# A nanobody against a thioesterase-like protein

A tryptophan on one strand of this thioesterase-like protein marks the site where a nanobody is modelled to sit, beside the target's N-terminal loop and a nearby helix. All structures and binding outcomes here come from computation, and none has been measured.

Target sequence: MSPSSFEGYSDVVRPEWIDYNGHFNAGYYLVCFDEAIEPWMDFIGLGRTHRRDHKVTTFSAQNNVTYVREVHEGTNLSVSTQLLGFDRKRIHAMQVMWNVDERFVSATCEVMSLHVSEESRRVSEMHDEPYDRLGVVWEEHRMIDIPPQVGQVMSVPGWMDDKNEEEGLK

Starting nanobody: ELQLVESGGGLVQAGGSLTVSCAASGFTLRYYIMHWSRQAPGKERELVATIFTNGDTQYADTVKGRFTISRDNAKNTLYLQMNSLKPEDTAMYYCARLRLQTMAIDYWGQGTQVTVSG

Predicted structure:
């Protein structure tokens, strides 16, 4: 049995997500990725009931969105989520947006989520139940290839090398 | 372990109705895009219906308006209601799970035979 990431989000590209140039608006990509967080949190034991009962929440501390290939109005989209790492305070995951109709990756979002106590308004440790659930999910997801967009640092190739070379000549 | 078990097939007269079902175990069905496919003798496997995780559905033109895919999340079971059956619908019916990472369709069950006579 081949391992699989979490796949619990689907949507359809809406007309209002398309800008006047006919392109999927970059901001709505992030809205879709954000909407996909709730079923993911439910899957890992941090759903609405757990958060309400224990007075906790989660925040996306950082998102790194990569746009790979355009999609059009009416496209069936799905967002998969692959656990990359976790501790009692943090959940590191890679979201991948798929064009299901044409079978390609449209965009990715690498996300760092923080576990937060609503009472203290500070980062807090997860209870055992969601933490143990993440351990179970990790045993499957650790067998999945890491998408190439994970850990990407933005740079202009050779930029600092060219700057250092100019300074060294002087 | 991960399983898909199809059932409910049988012999039906043309114009009749039949529901086939697919019990899933080892994974939560509602988190995946699910398909029904069929394969008639001597023909390639054909995708007939899809249900997305948000509940949206799609159908092959050959069955549109006659077949309905649905799921019962409490029972972790997928259904295909087939109405106005034709002899051309005679096939082995399989449920399957789409895997997004590879775009592969996973067929794990033995299928259930639907035979339409007359």
């Amino acid at each position: 049995m081949s391992p699989s990431s979490f796949e619990g989000y689907s949507d359809v590209v809406r007309p209002e997500w398309i800008d006047y140039n006919g392109h999927f608006n970059a901001g709505y990509y992030l809205v879709c990725f954000d909407e996909a967080i709730e079923p993911w949190m439910d899957f890992i034991g941090l759903g609405r009931t757990h958060r309400r009962d224990h007075k906790v929440t989660t925040f996306s501390a950082q998102n790194n969105v990569t746009y790979v290939r355009e999609v059009h109005e009416g496209t069936n989209l799905s967002v998969s989520t692959q656990l990359l790492g976790f501790d009692r305070k943090r959940i590191h995951a890679m979201q991948v947006m798929w064009n299901v109709d044409e079978r390609f990756v449209s965009a990715t979002c690498e996300v760092m989520s923080l576990h937060v106590s609503e009472e203290s308004r500070r980062v807090s440790e997860m209870h055992d139940e969601p933490y143990d659930r993440l351990g179970v999910v990790w045993e499957e997801h650790r067998m999945i290839d890491i998408p190439p967009q994970v850990g990407q640092v933005m740079s202009v190739p050779g930029w600092m090398d060219d700057k250092n070379e100019e300074e060294g000549l002087k | 372990e991960l399983q898909l078990v199809e059932s409910g097939g049988g012999l039906v007269q043309a114009g009749g109705s039949l529901t086939v079902s697919c019990a899933a175990s080892g994974f939560t069905l509602r988190y995946y895009i699910m398909h029904w496919s069929r394969q008639a003798p001597g023909k390639e496997r054909e995708l007939v219906a899809t249900i997305f995780t948000n509940g949206d559905t799609q159908y092959a033109d050959t069955v549109k308006g006659r077949f309905t895919i649905s799921r019962d999340n409490a029972k972790n079971t997928l259904y295909l209601q087939m109405n106005s059956l034709k002899p051309e619908d005679t096939a082995m019916y399989y449920c399957a799970r789409l895997r997004l990472q590879t775009m592969a369709i996973d067929y794990w069950g033995q299928g259930t035979q639907v035979t339409v006579s007359g």

## CDR1 and CDR2 along the N-terminal segment

The first variant is Y32G+N54Y. Binder Tyr32 rests against target Glu7, while binder Asn54 hydrogen-bonds to the backbone of target Ser10. Introducing the pair greatly decreases predicted affinity. No reliable bound arrangement emerges, and either the lost ring or the added bulk could be responsible.

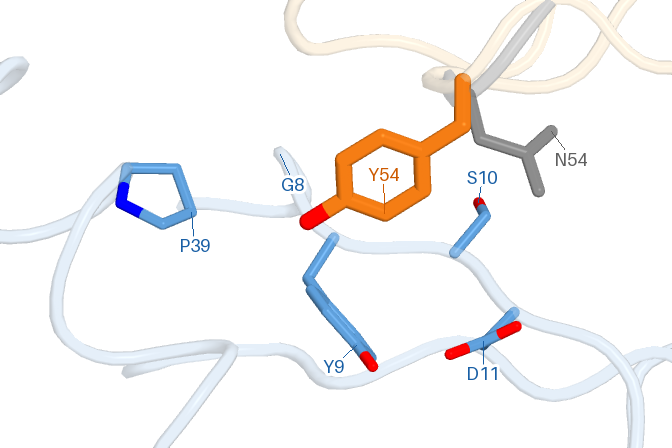
N54Y laid onto the earlier pose near target Ser10 and Asp11, with the old side chain gray, the new one orange and target residues blue. Throughout, dashed lines are the polar contacts of just the one model drawn; the text counts only contacts that most of the models share.

I33L alters a binder side chain that lies against target Val100. It yields a much looser predicted binder, with no well-defined placement. Since leucine and isoleucine are isomers, shape is the likely cause, perhaps the loss of branching at the β-carbon.

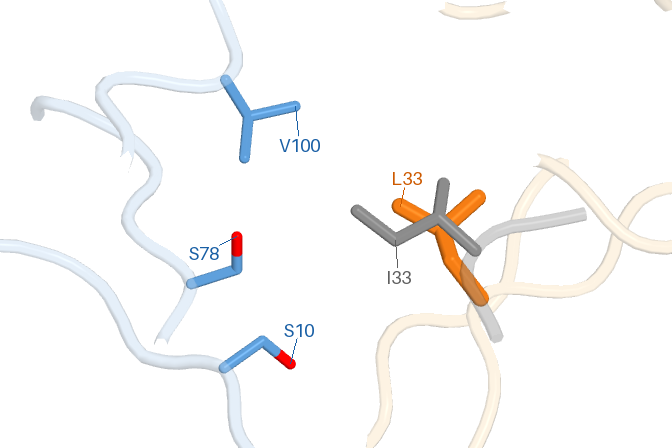
I33L beside target Ser10, Ser78 and Val100.

T53V replaces a threonine that touches target Gly8 and hydrogen-bonds to target Ser10. The prediction is a probable improvement, making this the best design so far. Binder Val53 keeps the backbone bond to Ser10 and adds contact with target Tyr9. Nonpolar packing seems more useful here than a hydroxyl, which must shed water to form its bonds.

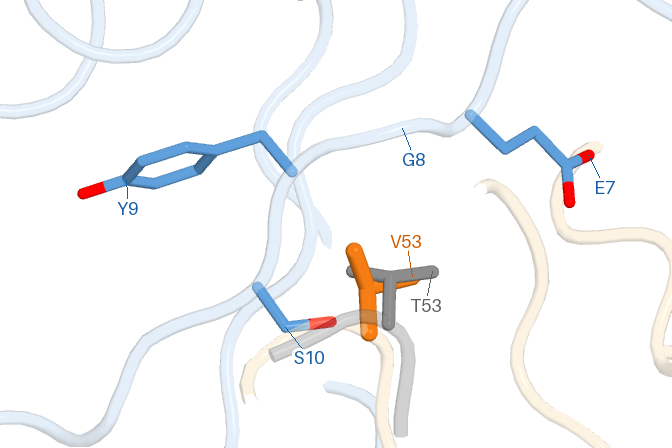
T53V along target Glu7, Gly8, Tyr9 and Ser10.

## CDR3 and CDR2 on the strand surface

L100V shortens binder Leu100, which lies against target Glu7, Ser78 and Trp98 and bonds to Glu7 through its backbone. The variant is predicted to associate far less readily than the best design so far. No convincing complex forms in the model, possibly because valine cannot span the gap between loop and strands.

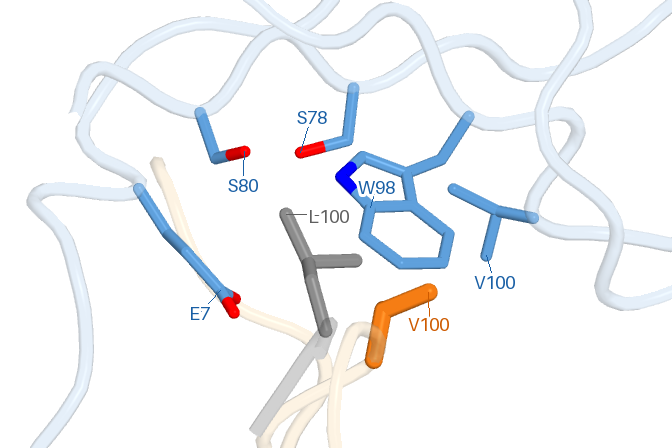
L100V among target Glu7, Ser78 and Trp98.

V53Y+L100K changes the same leucine along with binder Val53, the neighbour of target Gly8 and Tyr9. Introducing both sharply lowers expected affinity and leaves the binding geometry unresolved. Burying a charge and crowding the target backbone are both plausible costs, but they cannot be separated.

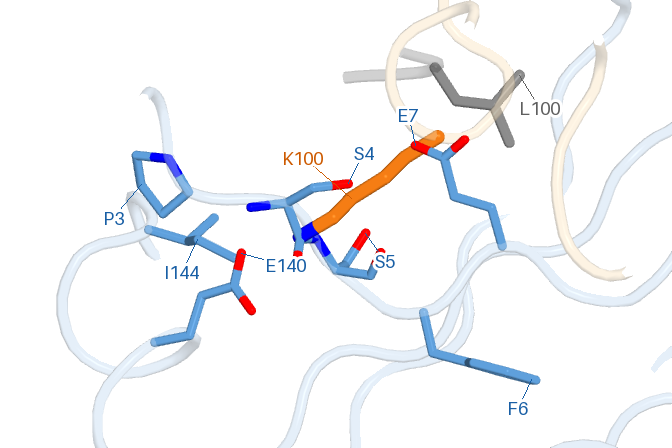
L100K laid onto the earlier pose near target Ser5, Phe6 and Glu7.

In D56W+Q101Y, aromatic rings replace binder Asp56, which grazes target Val12, and binder Gln101, which now leans on target Trp98. The pair yields a far looser binder in the prediction. It finds no dependable placement, perhaps because one or both rings lack room.

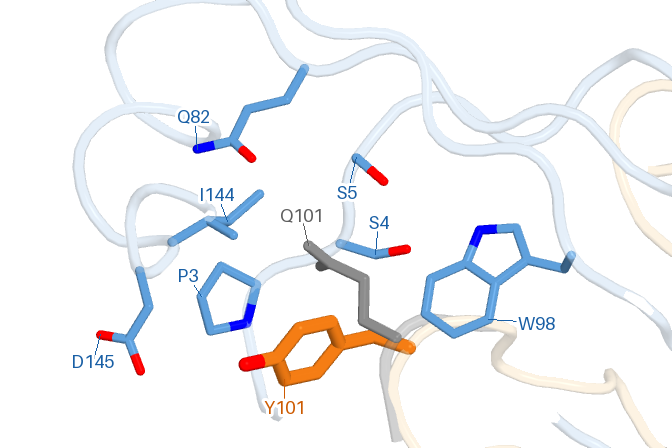
Q101Y near target Ser5, Trp98 and Ile144.

## The rim near the target's N-terminus

D56N+R99N replaces binder Asp56, by target Val12, and binder Arg99, which now only brushes target Ser2, Pro3, Ser4 and Glu7. Modelling indicates a probable improvement, and both replacements are carried forward.

Binder Asn99 hydrogen-bonds to the backbone of target Pro3, while binder Asn56 stays peripheral. Elsewhere, binder Gln58 bonds to target Asp101, binder Met103 reaches target Val100, and binder Tyr107 takes over from Trp108 against target Met1. Neutral amides may suit this rim better than poorly paired charges, though neither replacement can be credited alone.

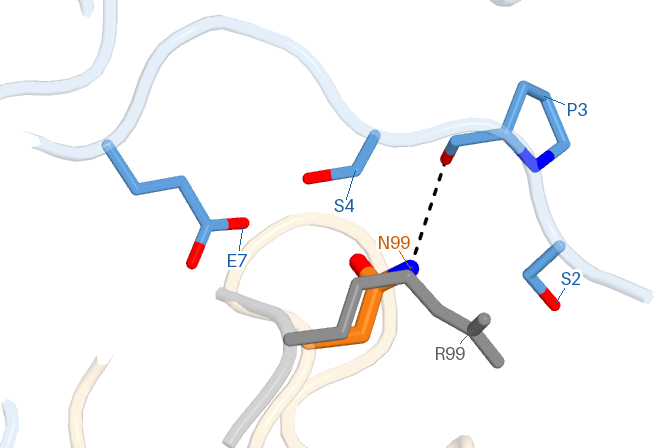
R99N beside target Ser2, Pro3, Ser4 and Glu7.

R97Q+D106S removes the charges of binder Arg97 and Asp106, which skim target Ser4 and Ser2 respectively. This variant is expected to associate much less readily. Binder Gln97 gains a hydrogen bond to Ser4, so the contacts do not explain the loss. The original residues may help shape CDR3.

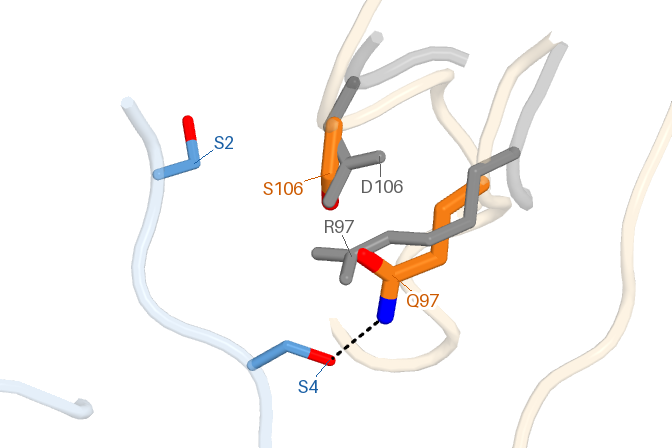
R97Q+D106S near target Ser2 and Ser4.

## Around target Glu7

Y32F+I33T removes the hydroxyl of binder Tyr32, against target Glu7, and puts a polar residue in place of binder Ile33, against target Val100. Together they yield a looser predicted binder. Binder Phe32 contacts target Ser4 and Glu7, but binder Thr33 scarcely reaches target Ser78. Binder Asn54 gains bonds to target Ser10, while binder Met103 leaves Val100. Either replacement could underlie the decline.

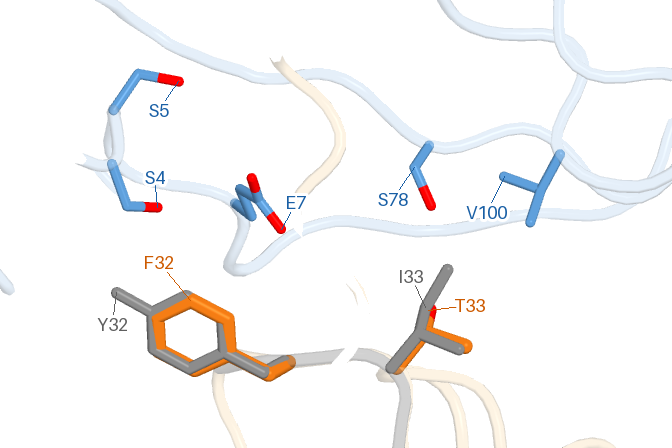
Y32F+I33T with target Ser4, Glu7, Ser78 and Val100.

I33T alone changes that Val100 contact while keeping the binder's tyrosine. The computed result is a probable wash, and it is not retained. Binder Thr33 bonds to target Glu7 through backbone and side chain, and neighbouring binder residues gain contacts with target Phe6, Glu7 and Ser10. These gains seem offset as binder Leu100 loses its bond to Glu7 and binder Tyr107 leaves target Met1. The comparison implicates Y32F in the preceding decline.

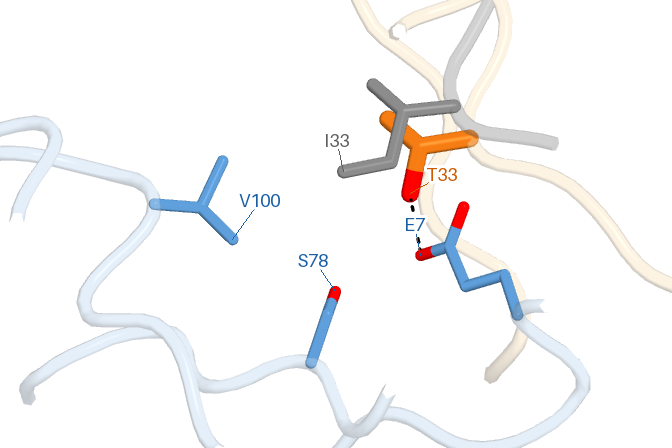
I33T near target Glu7, Ser78 and Val100.

I33T+I105P pairs the same replacement with one at binder Ile105, which has no lasting target contact. The variant is predicted to associate more readily and becomes the best design so far. Its contacts resemble those of I33T alone, except that binder Tyr107 stays on target Met1. Proline thus makes the difference in this background without itself engaging the target, possibly by stiffening CDR3.

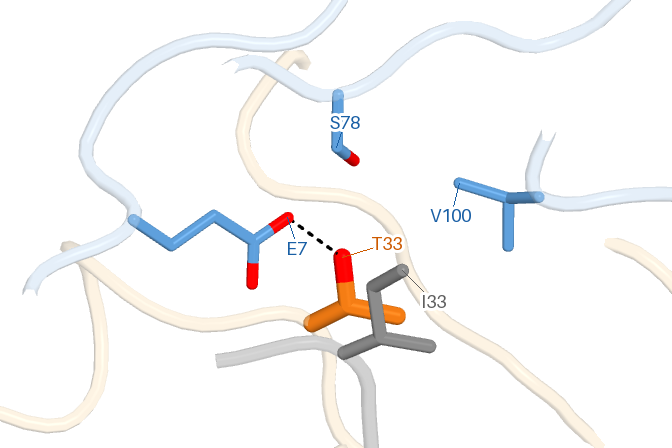
I33T in the I33T+I105P variant, near target Glu7, Ser78 and Val100.

Y32N+N99G shrinks binder Tyr32, now against target Phe6 and Glu7, and binder Asn99, now in light contact with target Ser2 through Ser4. Introducing them greatly reduces modelled affinity. Binder Asn32 only grazes Glu7, binder Gly99 has no stable partner, and binder Tyr31 leaves target Phe43. Lost packing, added flexibility or both probably outweigh a new bond from binder Gln101 to target Ser5.

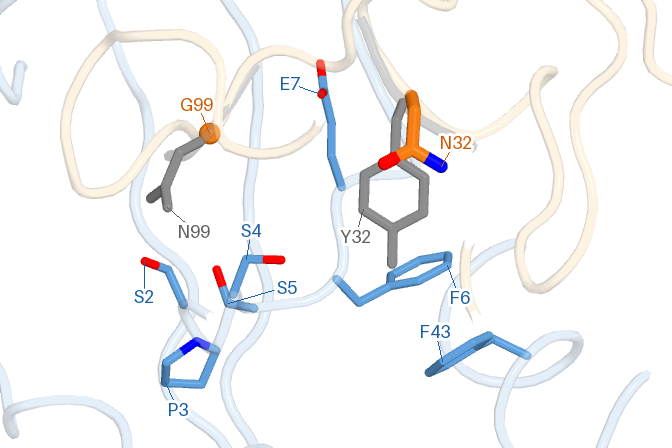
Y32N+N99G with target Pro3, Phe6, Glu7 and Phe43.

## Charged flanks and the centre between them

R30S+Q58E replaces binder Arg30, salt-bridged to target Asp42, and binder Gln58, hydrogen-bonded to target Asp101. The pair yields a binder predicted to be about equivalent, and is not kept. The salt bridge disappears, as do binder Tyr31's bond to Asp42 and binder Leu100's contact with target Trp98. Binder Glu58 bonds to target Asn76 but sits near the like charge of Asp101. These contacts do not explain why the outcome holds level.

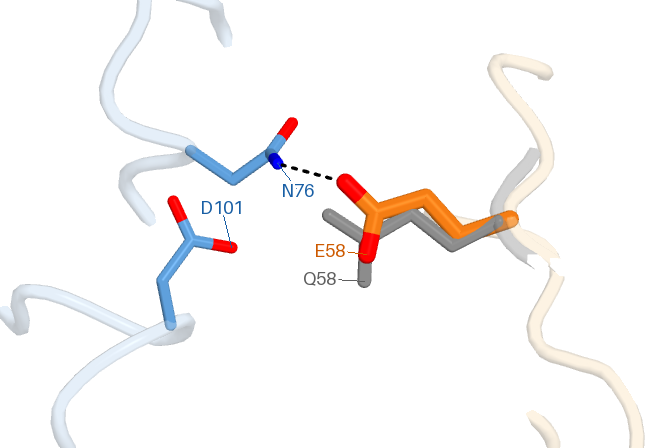
Q58E near target Asn76 and Asp101.

L100S+M103E alters binder Leu100, against target Glu7, Ser80 and Trp98, and binder Met103, against target Trp98, Val100 and Arg103. The prediction is a probable impairment, and a large one, with no credible docking arrangement. Stripping the nonpolar cover from the tryptophan is a likely cause, though each replacement's share is unknown.

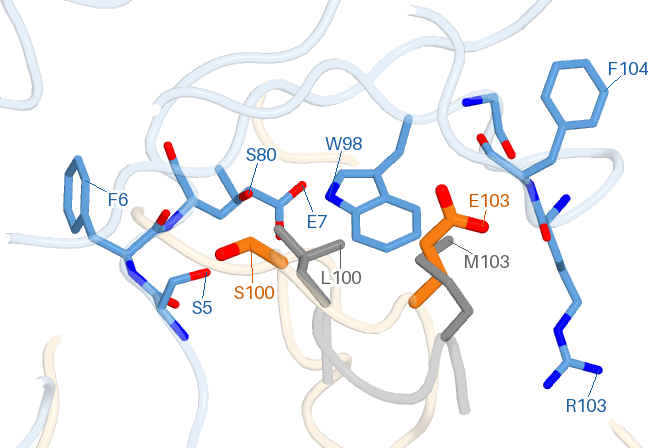
L100S+M103E laid onto the earlier pose near target Glu7, Trp98 and Arg103.

V53P replaces the valine that lies along target Glu7 through Tyr9 and makes a backbone bond to target Ser10. The variant is expected to associate about as readily as the best design so far, so valine stays. Proline gives up that bond but fits against the whole stretch. Binder Asn54 and Arg97 gain bonds to target Ser10 and Ser4 respectively, while binder Met103 leaves target Val100. The exchanges appear to balance.

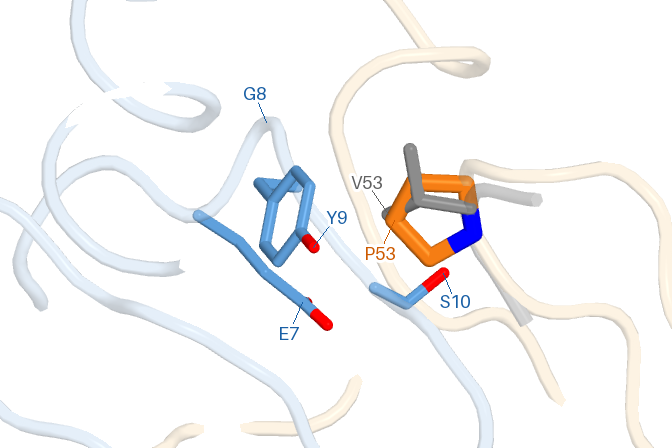
V53P along target Glu7, Gly8, Tyr9 and Ser10.

## The interface as a whole

The best design overall carries I33T+T53V+D56N+R99N+I105P and is predicted to bind far better than the starting nanobody.

Final sequence: ELQLVESGGGLVQAGGSLTVSCAASGFTLRYYTMHWSRQAPGKERELVATIFVNGNTQYADTVKGRFTISRDNAKNTLYLQMNSLKPEDTAMYYCARLNLQTMAPDYWGQGTQVTVSG

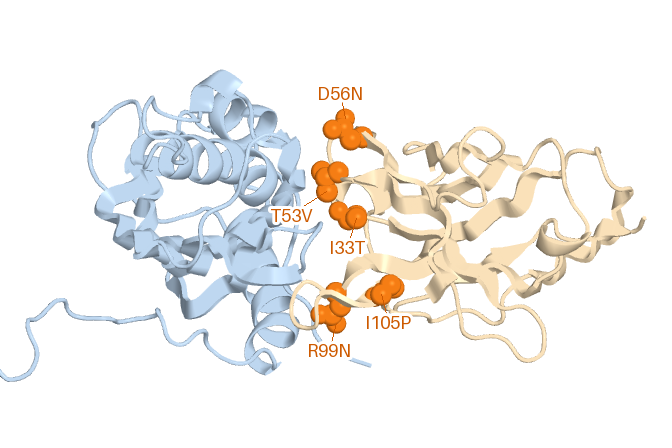
The final complex, with the target pale blue, the binder pale orange and side chains that differ from the start as orange spheres.

The predictions favor nonpolar cover for target Trp98, supplied by binder Leu100 and Met103, and aromatic packing along target Phe6 through Gly8, supplied by binder Tyr31 and Tyr32. They favor a β-branched residue at binder position 33 and a compact nonpolar one at 53, next to Asn54 and its bonds to target Ser10. At the binder's periphery, they prefer asparagines at 56 and 99, tested together, and proline at 105, tested alongside Thr33. The salt bridge from binder Arg30 appears dispensable, at least with Q58E present.

They disfavor leucine at binder position 33, valine at 100 and loss of the Tyr32 hydroxyl. On the evidence of paired replacements only, they also argue against polar residues at 100 and 103, large rings at 53, 54, 56 and 101, and removing Arg97 and Asp106 together.